# Editing a nanobody against an acyl carrier protein

The target is an acyl carrier protein from an unclassified Streptomyces, and the binder is a nanobody. Residues are numbered sequentially along each chain shown.

Target sequence: MVEAADTSSEAVFNQVVDVLVDELGVPRSKITPESHVFRDLGLDSLDLMTAVTLFEGRFGVTILDEDIGHMVVVQDAADVVLSKVRS

Starting nanobody, the first baseline: QVQLVESGGGLVQAGGTLKLSCAASGSTVSDLLMAWYRQAPGKQRELVASINRRGSTHYADSVKGRFTISKDNAENTLYLRMNSLKPEDTAVYYCKAYELRNGRPVAYWGQGTQVTVSS

Co-folded model of the target and the binder:
Amino acid sequence: MVEAADTSSEAVFNQVVDVLVDELGVPRSKITPESHVFRDLGLDSLDLMTAVTLFEGRFGVTILDEDIGHMVVVQDAADVVLSKVRS
Amino acid sequence: QVQLVESGGGLVQAGGTLKLSCAASGSTVSDLLMAWYRQAPGKQRELVASINRRGSTHYADSVKGRFTISKDNAENTLYLRMNSLKPEDTAVYYCKAYELRNGRPVAYWGQGTQVTVSS
Repeated sequence: MVEAADTSSEAVFNQVVDVLVDELGVPRSKITPESHVFRDLGLDSLDLMTAVTLFEGRFGVTILDEDIGHMVVVQDAADVVLSKVRS
Repeated sequence: QVQLVESGGGLVQAGGTLKLSCAASGSTVSDLLMAWYRQAPGKQRELVASINRRGSTHYADSVKGRFTISKDNAENTLYLRMNSLKPEDTAVYYCKAYELRNGRPVAYWGQGTQVTVSS
């Protein structure tokens, strides 16, 4: 993996966005760091679990129930993934 | 309630093939997020493969290119075809499903099926 300090958090965010677009069918134009996963992106809670499962598989990480409870906006999901890949 | 029953495990030589089945009842596999997990002795349970309600699939790096997850709606069954098996694939394999109930995801697990790969 690339270890460039400034681009790695951006790279994780972009990959999170790619999952939402490619696997869940969310239009890329609707996705900002501040987009609410349910209200703004039109996802249901099973879609969120789909995304979590995909993040675990893609990034080789474990995401706990307590982490999921903090995933309100897209940036939260990226922050959780980033923290897990850097642990 | 969703019930999941795995079958198809067994003893196989390295390089061999197995096909695992997970028969579902109480819901339609097309409505479920489904996955295979495995747990080797002394290790944590790990995701092997998943398939969402849209049919999109994902695989752990350790099995990518060798394993294929699929659903059969007519048989209401989830499958895992495992090719080029290695001793490190030895584990109990579990079927997992999430169902959406009243807006909330509810997880269900099968009882597991043993896969043993001899060298």

The structures are computed models, and whether an edit strengthens, weakens or preserves binding is also judged by computation, not measured.

## 1. R53->K and G103->Y

Q: In the baseline, binder residue R53 (CDR2) forms salt bridges with the target's D44 and D47 and packs against its L46. G103 (CDR3) makes a backbone H-bond to the target's S45. What happens when R53 becomes lysine and G103 becomes tyrosine?

A: The mutant is predicted to diminish binding, so the baseline stays. The model can't place either new side chain with confidence. Lysine keeps the positive charge, so the bulk of tyrosine in place of glycine may be the burden, but this pair can't separate the two edits.

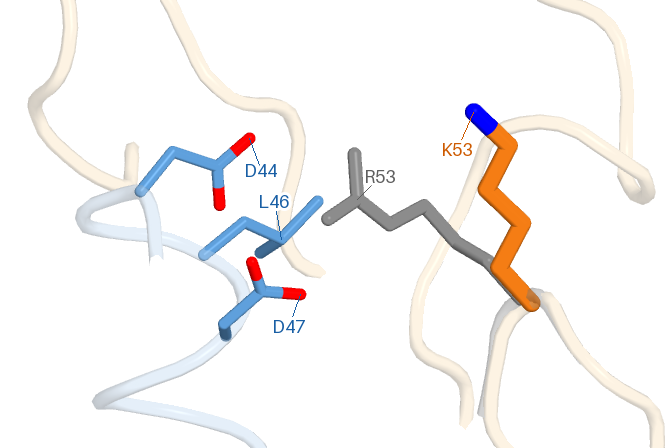
R53->K beside the target's D44, L46 and D47, with the old side chain in gray, the new one in orange and target residues in blue. These views use one predicted model apiece and draw its polar contacts as dashes; the text counts only contacts that most of the models share.

## 2. N52->V, R104->Q and P105->A

Q: N52 (CDR2) packs against the target's T50. In CDR3, R104 only grazes S45, while P105 packs on S45 and M49. How does the baseline respond to valine, glutamine and alanine at these three positions?

A: Predicted affinity rises sharply, and this mutant becomes the new baseline. V52 still packs on T50 and Q104 still only grazes S45. A105 makes a backbone H-bond to S45 and packs on S45, L46 and M49. Elsewhere, the binder's Y37 and L47 now reach the target's E56, and R45 makes a backbone H-bond to T62. In exchange, R53 loses its salt bridge with D44 and G103 its H-bond to S45. The new contacts around A105 and the framework may explain the gain, but the three edits share the credit.

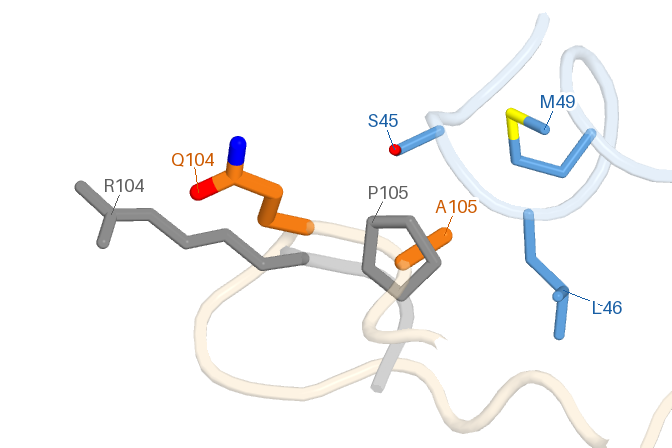
P105->A and R104->Q near the target's S45, L46 and M49.

## 3. H58->S and L100->I

Q: H58 (CDR2) now H-bonds to the target's E23 and packs on E23 and L54. L100 (CDR3) packs on D44 and L46. Can serine and isoleucine take over?

A: This mutant is predicted to diminish binding by a wide margin, and the baseline is kept. S58 loses E23 and has only a faint contact with L54, while I100 packs on S45 and L46. Serine is probably too small to replace what histidine does at E23, though a contribution from L100->I can't be excluded.

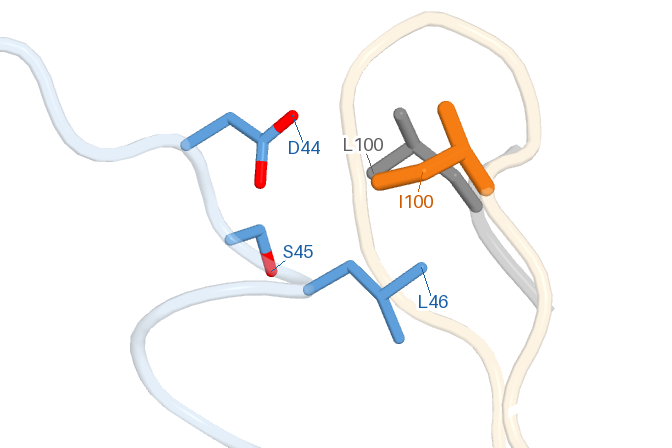
L100->I with the target's D44, S45 and L46.

## 4. L33->K and L100->I

Q: L33 (CDR1) packs on the target's L46, M49 and T50, and L100 again sits against D44 and L46. What does a lysine at 33 do, combined with isoleucine at 100?

A: Predicted affinity falls steeply, leaving the baseline unchanged. Neither new residue gets a reliable placement. A charged lysine is likely a poor match for the apolar L46 and M49, but L100->I is present here too.

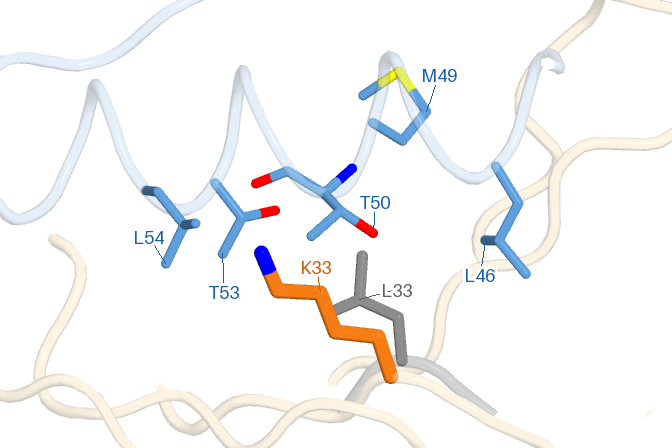
L33->K laid onto the baseline's pose, near the target's L46, M49, T50, T53 and L54.

## 5. L33->I and R54->T

Q: Here L33, on L46, M49 and T50, becomes isoleucine, a side chain of the same size and a different shape. R54 (CDR2) becomes threonine. R54's side chain H-bonds to the backbone of the target's D22 and E23, and it also packs on E23 and forms a salt bridge with it. Does the baseline tolerate both?

A: No: a large drop in predicted affinity follows, and the mutant is set aside. I33 keeps all three of leucine's contacts, whereas T54 has no lasting contact with the target. The contacts therefore point to R54, since uncharged threonine can't pair with acidic E23, but they don't prove it.

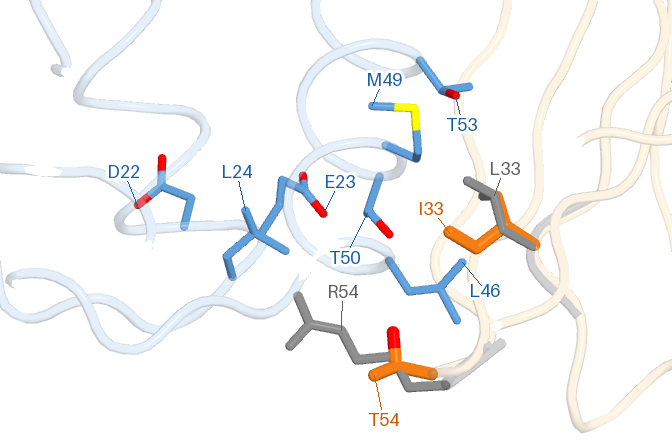
L33->I and R54->T among the target's D22, E23, L24, L46, M49, T50 and T53.

## 6. L33->A and H58->I

Q: This mutant trims L33, which packs on L46, M49 and T50, to alanine. It also swaps H58, which H-bonds to E23 and packs on E23 and L54, for isoleucine. How does it compare with the baseline?

A: It is predicted to diminish binding strongly, so the baseline holds. The model is unsure where either residue goes. Alanine offers less apolar surface and isoleucine's side chain can't H-bond to E23, so either edit could plausibly hurt.

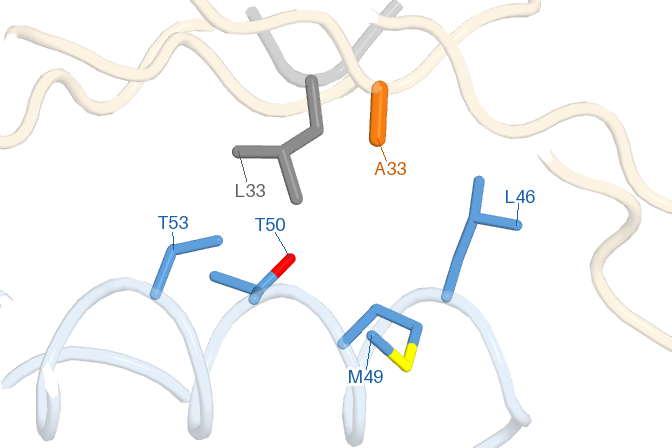
L33->A facing the target's L46, M49, T50 and T53.

## 7. R53->K

Q: R53 now packs on the target's L46 and keeps a salt bridge with D47. Lysine was tried here earlier, alongside G103->Y. What does it do alone?

A: Predicted affinity increases, and K53 joins the baseline. The contacts don't explain why: K53 only grazes L46, the salt bridge with D47 is gone, and the binder's Y98 no longer packs on L46. The result does suggest that lysine wasn't the main problem in the first mutant, although the baseline has changed since then.

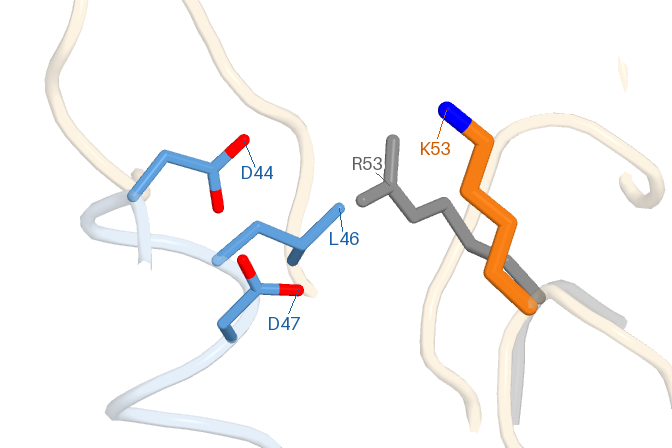
R53->K near the target's D44, L46 and D47.

## 8. V52->Q, R54->W and G103->N

Q: V52 packs on the target's T50 and L54. R54 H-bonds to the backbone of E23 and forms a salt bridge with its side chain. G103 has only a slight contact with S45. What follows from glutamine, tryptophan and asparagine at these sites?

A: Predicted affinity drops heavily, and the baseline remains. None of the three new residues is placed with confidence. Tryptophan carries no charge to pair with E23, which may account for part of the loss, but the edits can't be untangled.

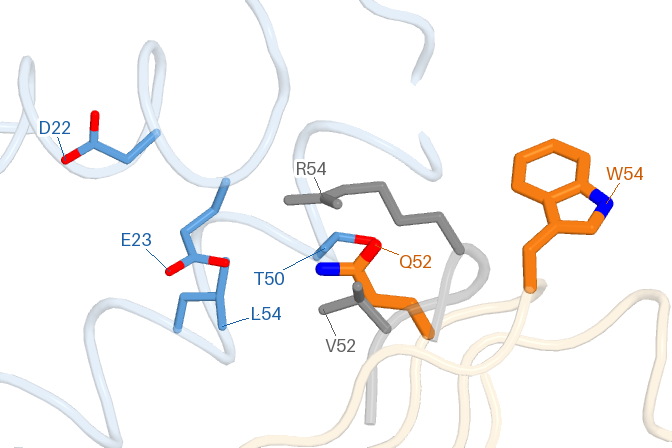
V52->Q and R54->W beside the target's D22, E23, T50 and L54.

## 9. Y98->N and G103->D

Q: Y98 (CDR3) packs on the target's M49, and G103 lightly touches S45. Can the baseline accept asparagine at 98 and aspartate at 103?

A: The mutant is predicted to diminish binding greatly and isn't carried forward. The model settles on no dependable position for either residue. Small, polar asparagine probably covers M49 less well than tyrosine, though D103 may matter as well.

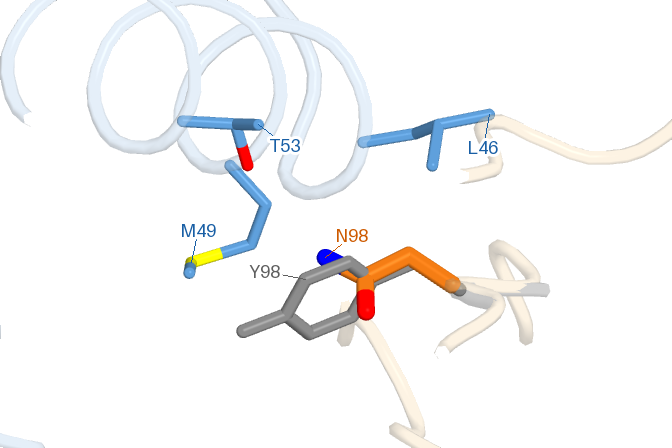
Y98->N laid onto the baseline's pose, near the target's L46, M49 and T53.

## 10. A35->Y, S56->D and Y98->F

Q: A35 (CDR1) slightly touches the target's T53, S56 (CDR2) H-bonds to E23, and Y98 packs on M49. What if they become tyrosine, aspartate and phenylalanine?

A: Predicted affinity decreases by a large amount, and the baseline stands. All three new side chains are left without a confident position. An acidic D56 would likely repel acidic E23, but the other two edits aren't cleared.

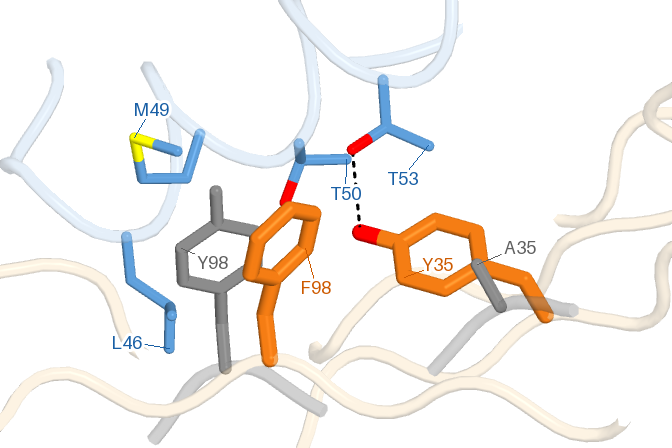
Y98->F and A35->Y around the target's L46, M49, T50 and T53.

## 11. Y59->N and Y98->M

Q: Y59 (CDR2) has a marginal contact with the target's G57, and Y98 packs on M49. Does it matter if they become asparagine and methionine?

A: Hardly: predicted affinity is about the same, and the baseline isn't replaced. N59 has no stable target contact, M98 still packs on M49, and the binder's L100 now packs on D44. Methionine is apolar, which probably lets it stand in for tyrosine against M49.

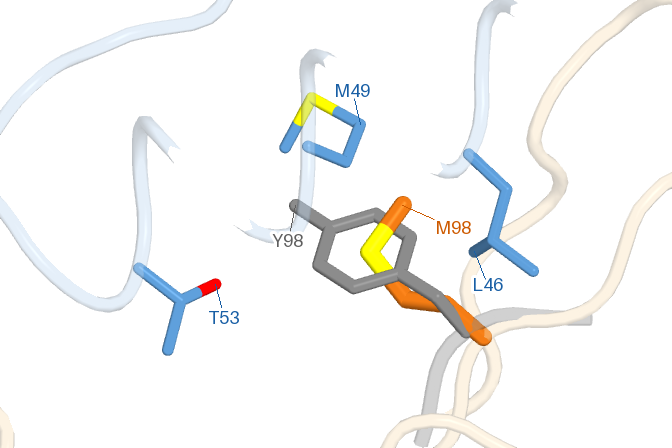
Y98->M near the target's L46, M49 and T53.

## 12. V52->N and K53->R

Q: This mutant returns two positions to their starting residues. V52 packs on the target's T50 and L54, and K53 only grazes L46. Do asparagine and arginine serve as well?

A: Binding is predicted to weaken greatly, so valine and lysine stay in the baseline. R53 regains salt bridges with D44 and D47 and packs on L46, and Y98 reaches L46 too, yet the mutant loses. N52 barely reaches T50, and a polar side chain there is a likely weakness. The richer contacts at 53 clearly don't rescue the design.

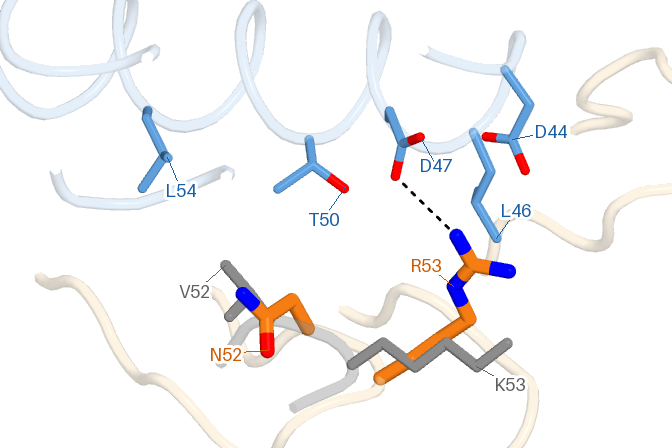
K53->R and V52->N with the target's D44, L46, D47, T50 and L54.

## 13. S50->D, R54->K and L100->F

Q: S50 (CDR2) lightly touches the target's T53 and L54. R54 binds E23 through a salt bridge and an H-bond to its backbone, and L100 packs on L46. How do aspartate, lysine and phenylalanine fare?

A: Predicted affinity falls far below the baseline, which is retained. No new residue is confidently placed. K54 keeps the positive charge, so lost charge at 54 can't be the explanation, and the contacts don't show which edit does the damage.

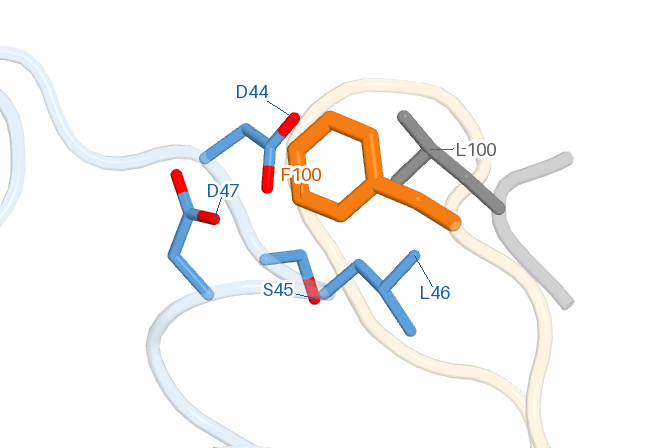
L100->F laid onto the baseline's pose, near the target's D44, S45, L46 and D47.

## 14. G55->D and Y98->L

Q: G55 (CDR2) has no steady contact with the target, while Y98 packs on M49. What do aspartate and leucine change?

A: The mutant is predicted to boost binding and becomes the new baseline. L98 packs on both L46 and M49, while D55 still has no steady target contact. The binder's K53 now forms a salt bridge with D47, and Q44 packs on T62. L33 loses M49, and R54 loses its H-bond to the backbone of E23. Apolar leucine seems well suited to L46 and M49, but G55->D may also contribute.

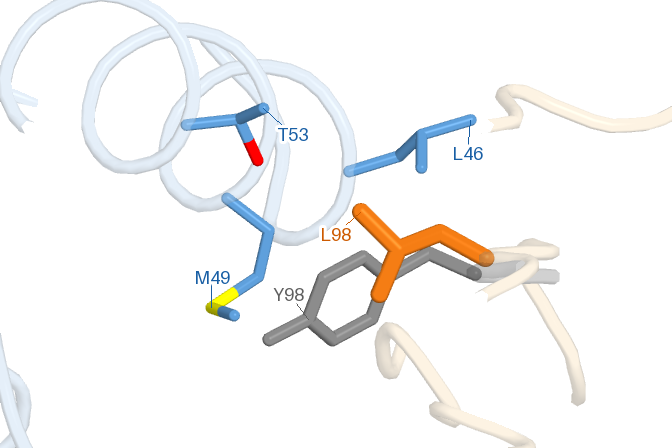
Y98->L against the target's L46, M49 and T53.

## 15. K53->H

Q: K53 now forms a salt bridge with the target's D47. Can histidine do its job?

A: Apparently not: predicted affinity falls dramatically, and K53 stays in the baseline. The whole pose shifts, leaving H53 with weak contacts to M49, V52, T53, E56 and I63. Histidine is mostly neutral near physiological pH, so it is probably a weaker partner for D47.

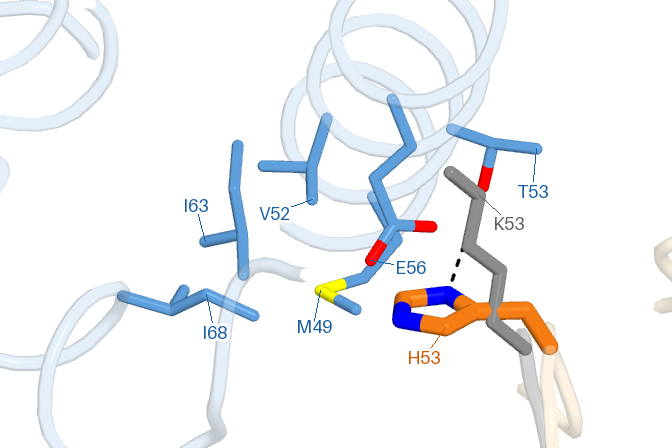
K53->H, with the old binder laid onto the new pose, near the target's M49, V52, T53, E56, I63 and I68.

## 16. L98->Y and A105->L

Q: L98 packs on the target's L46 and M49. A105 makes a backbone H-bond to S45 and packs on S45 and M49. What happens when tyrosine returns at 98 and leucine enters at 105?

A: This mutant is predicted to bind much less well, and the baseline is unchanged. The model places neither residue confidently. Leucine may be too bulky where alanine fits, but the return to tyrosine could also contribute.

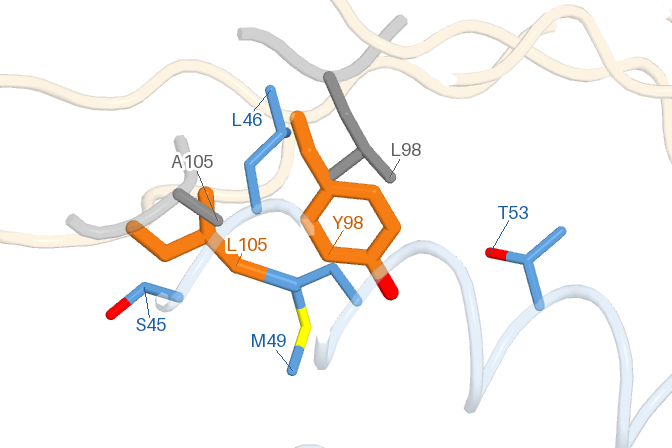
A105->L and L98->Y near the target's S45, L46, M49 and T53.

## The final design

The best design is the mutant carrying G55->D and Y98->L on top of the earlier gains. It differs from the start by N52->V, R53->K, G55->D, Y98->L, R104->Q and P105->A, and its predicted affinity is far higher.

Final sequence: QVQLVESGGGLVQAGGTLKLSCAASGSTVSDLLMAWYRQAPGKQRELVASIVKRDSTHYADSVKGRFTISKDNAENTLYLRMNSLKPEDTAVYYCKALELRNGQAVAYWGQGTQVTVSS

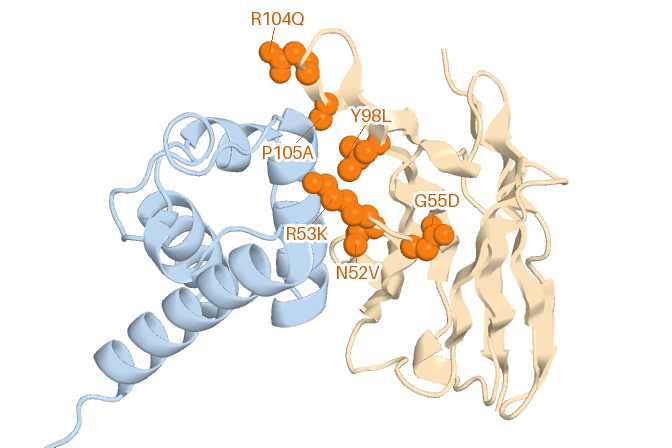
The whole final complex, with the target in pale blue, the binder in pale orange and the side chains that differ from the start as orange spheres.

## What this target wants from a binder

The predictions favor apolar side chains against the target's L46, M49 and T50. Leucine at 98 does best there, with methionine and tyrosine close to each other in an earlier baseline. Leucine at 33 and 100 and valine at 52 also look worth keeping, as every mutant that replaces them loses, though always with other edits present.

Position 53 has the clearest evidence, because two edits were tested alone: lysine improves on arginine, and histidine is much worse than lysine. A positive charge facing D47 fits the final model, but charge alone doesn't explain why lysine beats arginine.

Around E23, the predictions favor keeping S56 and H58, which both H-bond to it. R54 also seems worth keeping, although its contacts fade in the final model. Aspartate at 56 is best avoided so close to an acidic residue.

Near S45, small residues look safest: alanine at 105, and glycine at 103, where tyrosine, asparagine and aspartate all appear in losing mutants. The framework residues Y37, Q44, R45 and L47 complete the interface around T53, E56, G57 and T62, but none was edited, so their importance remains untested.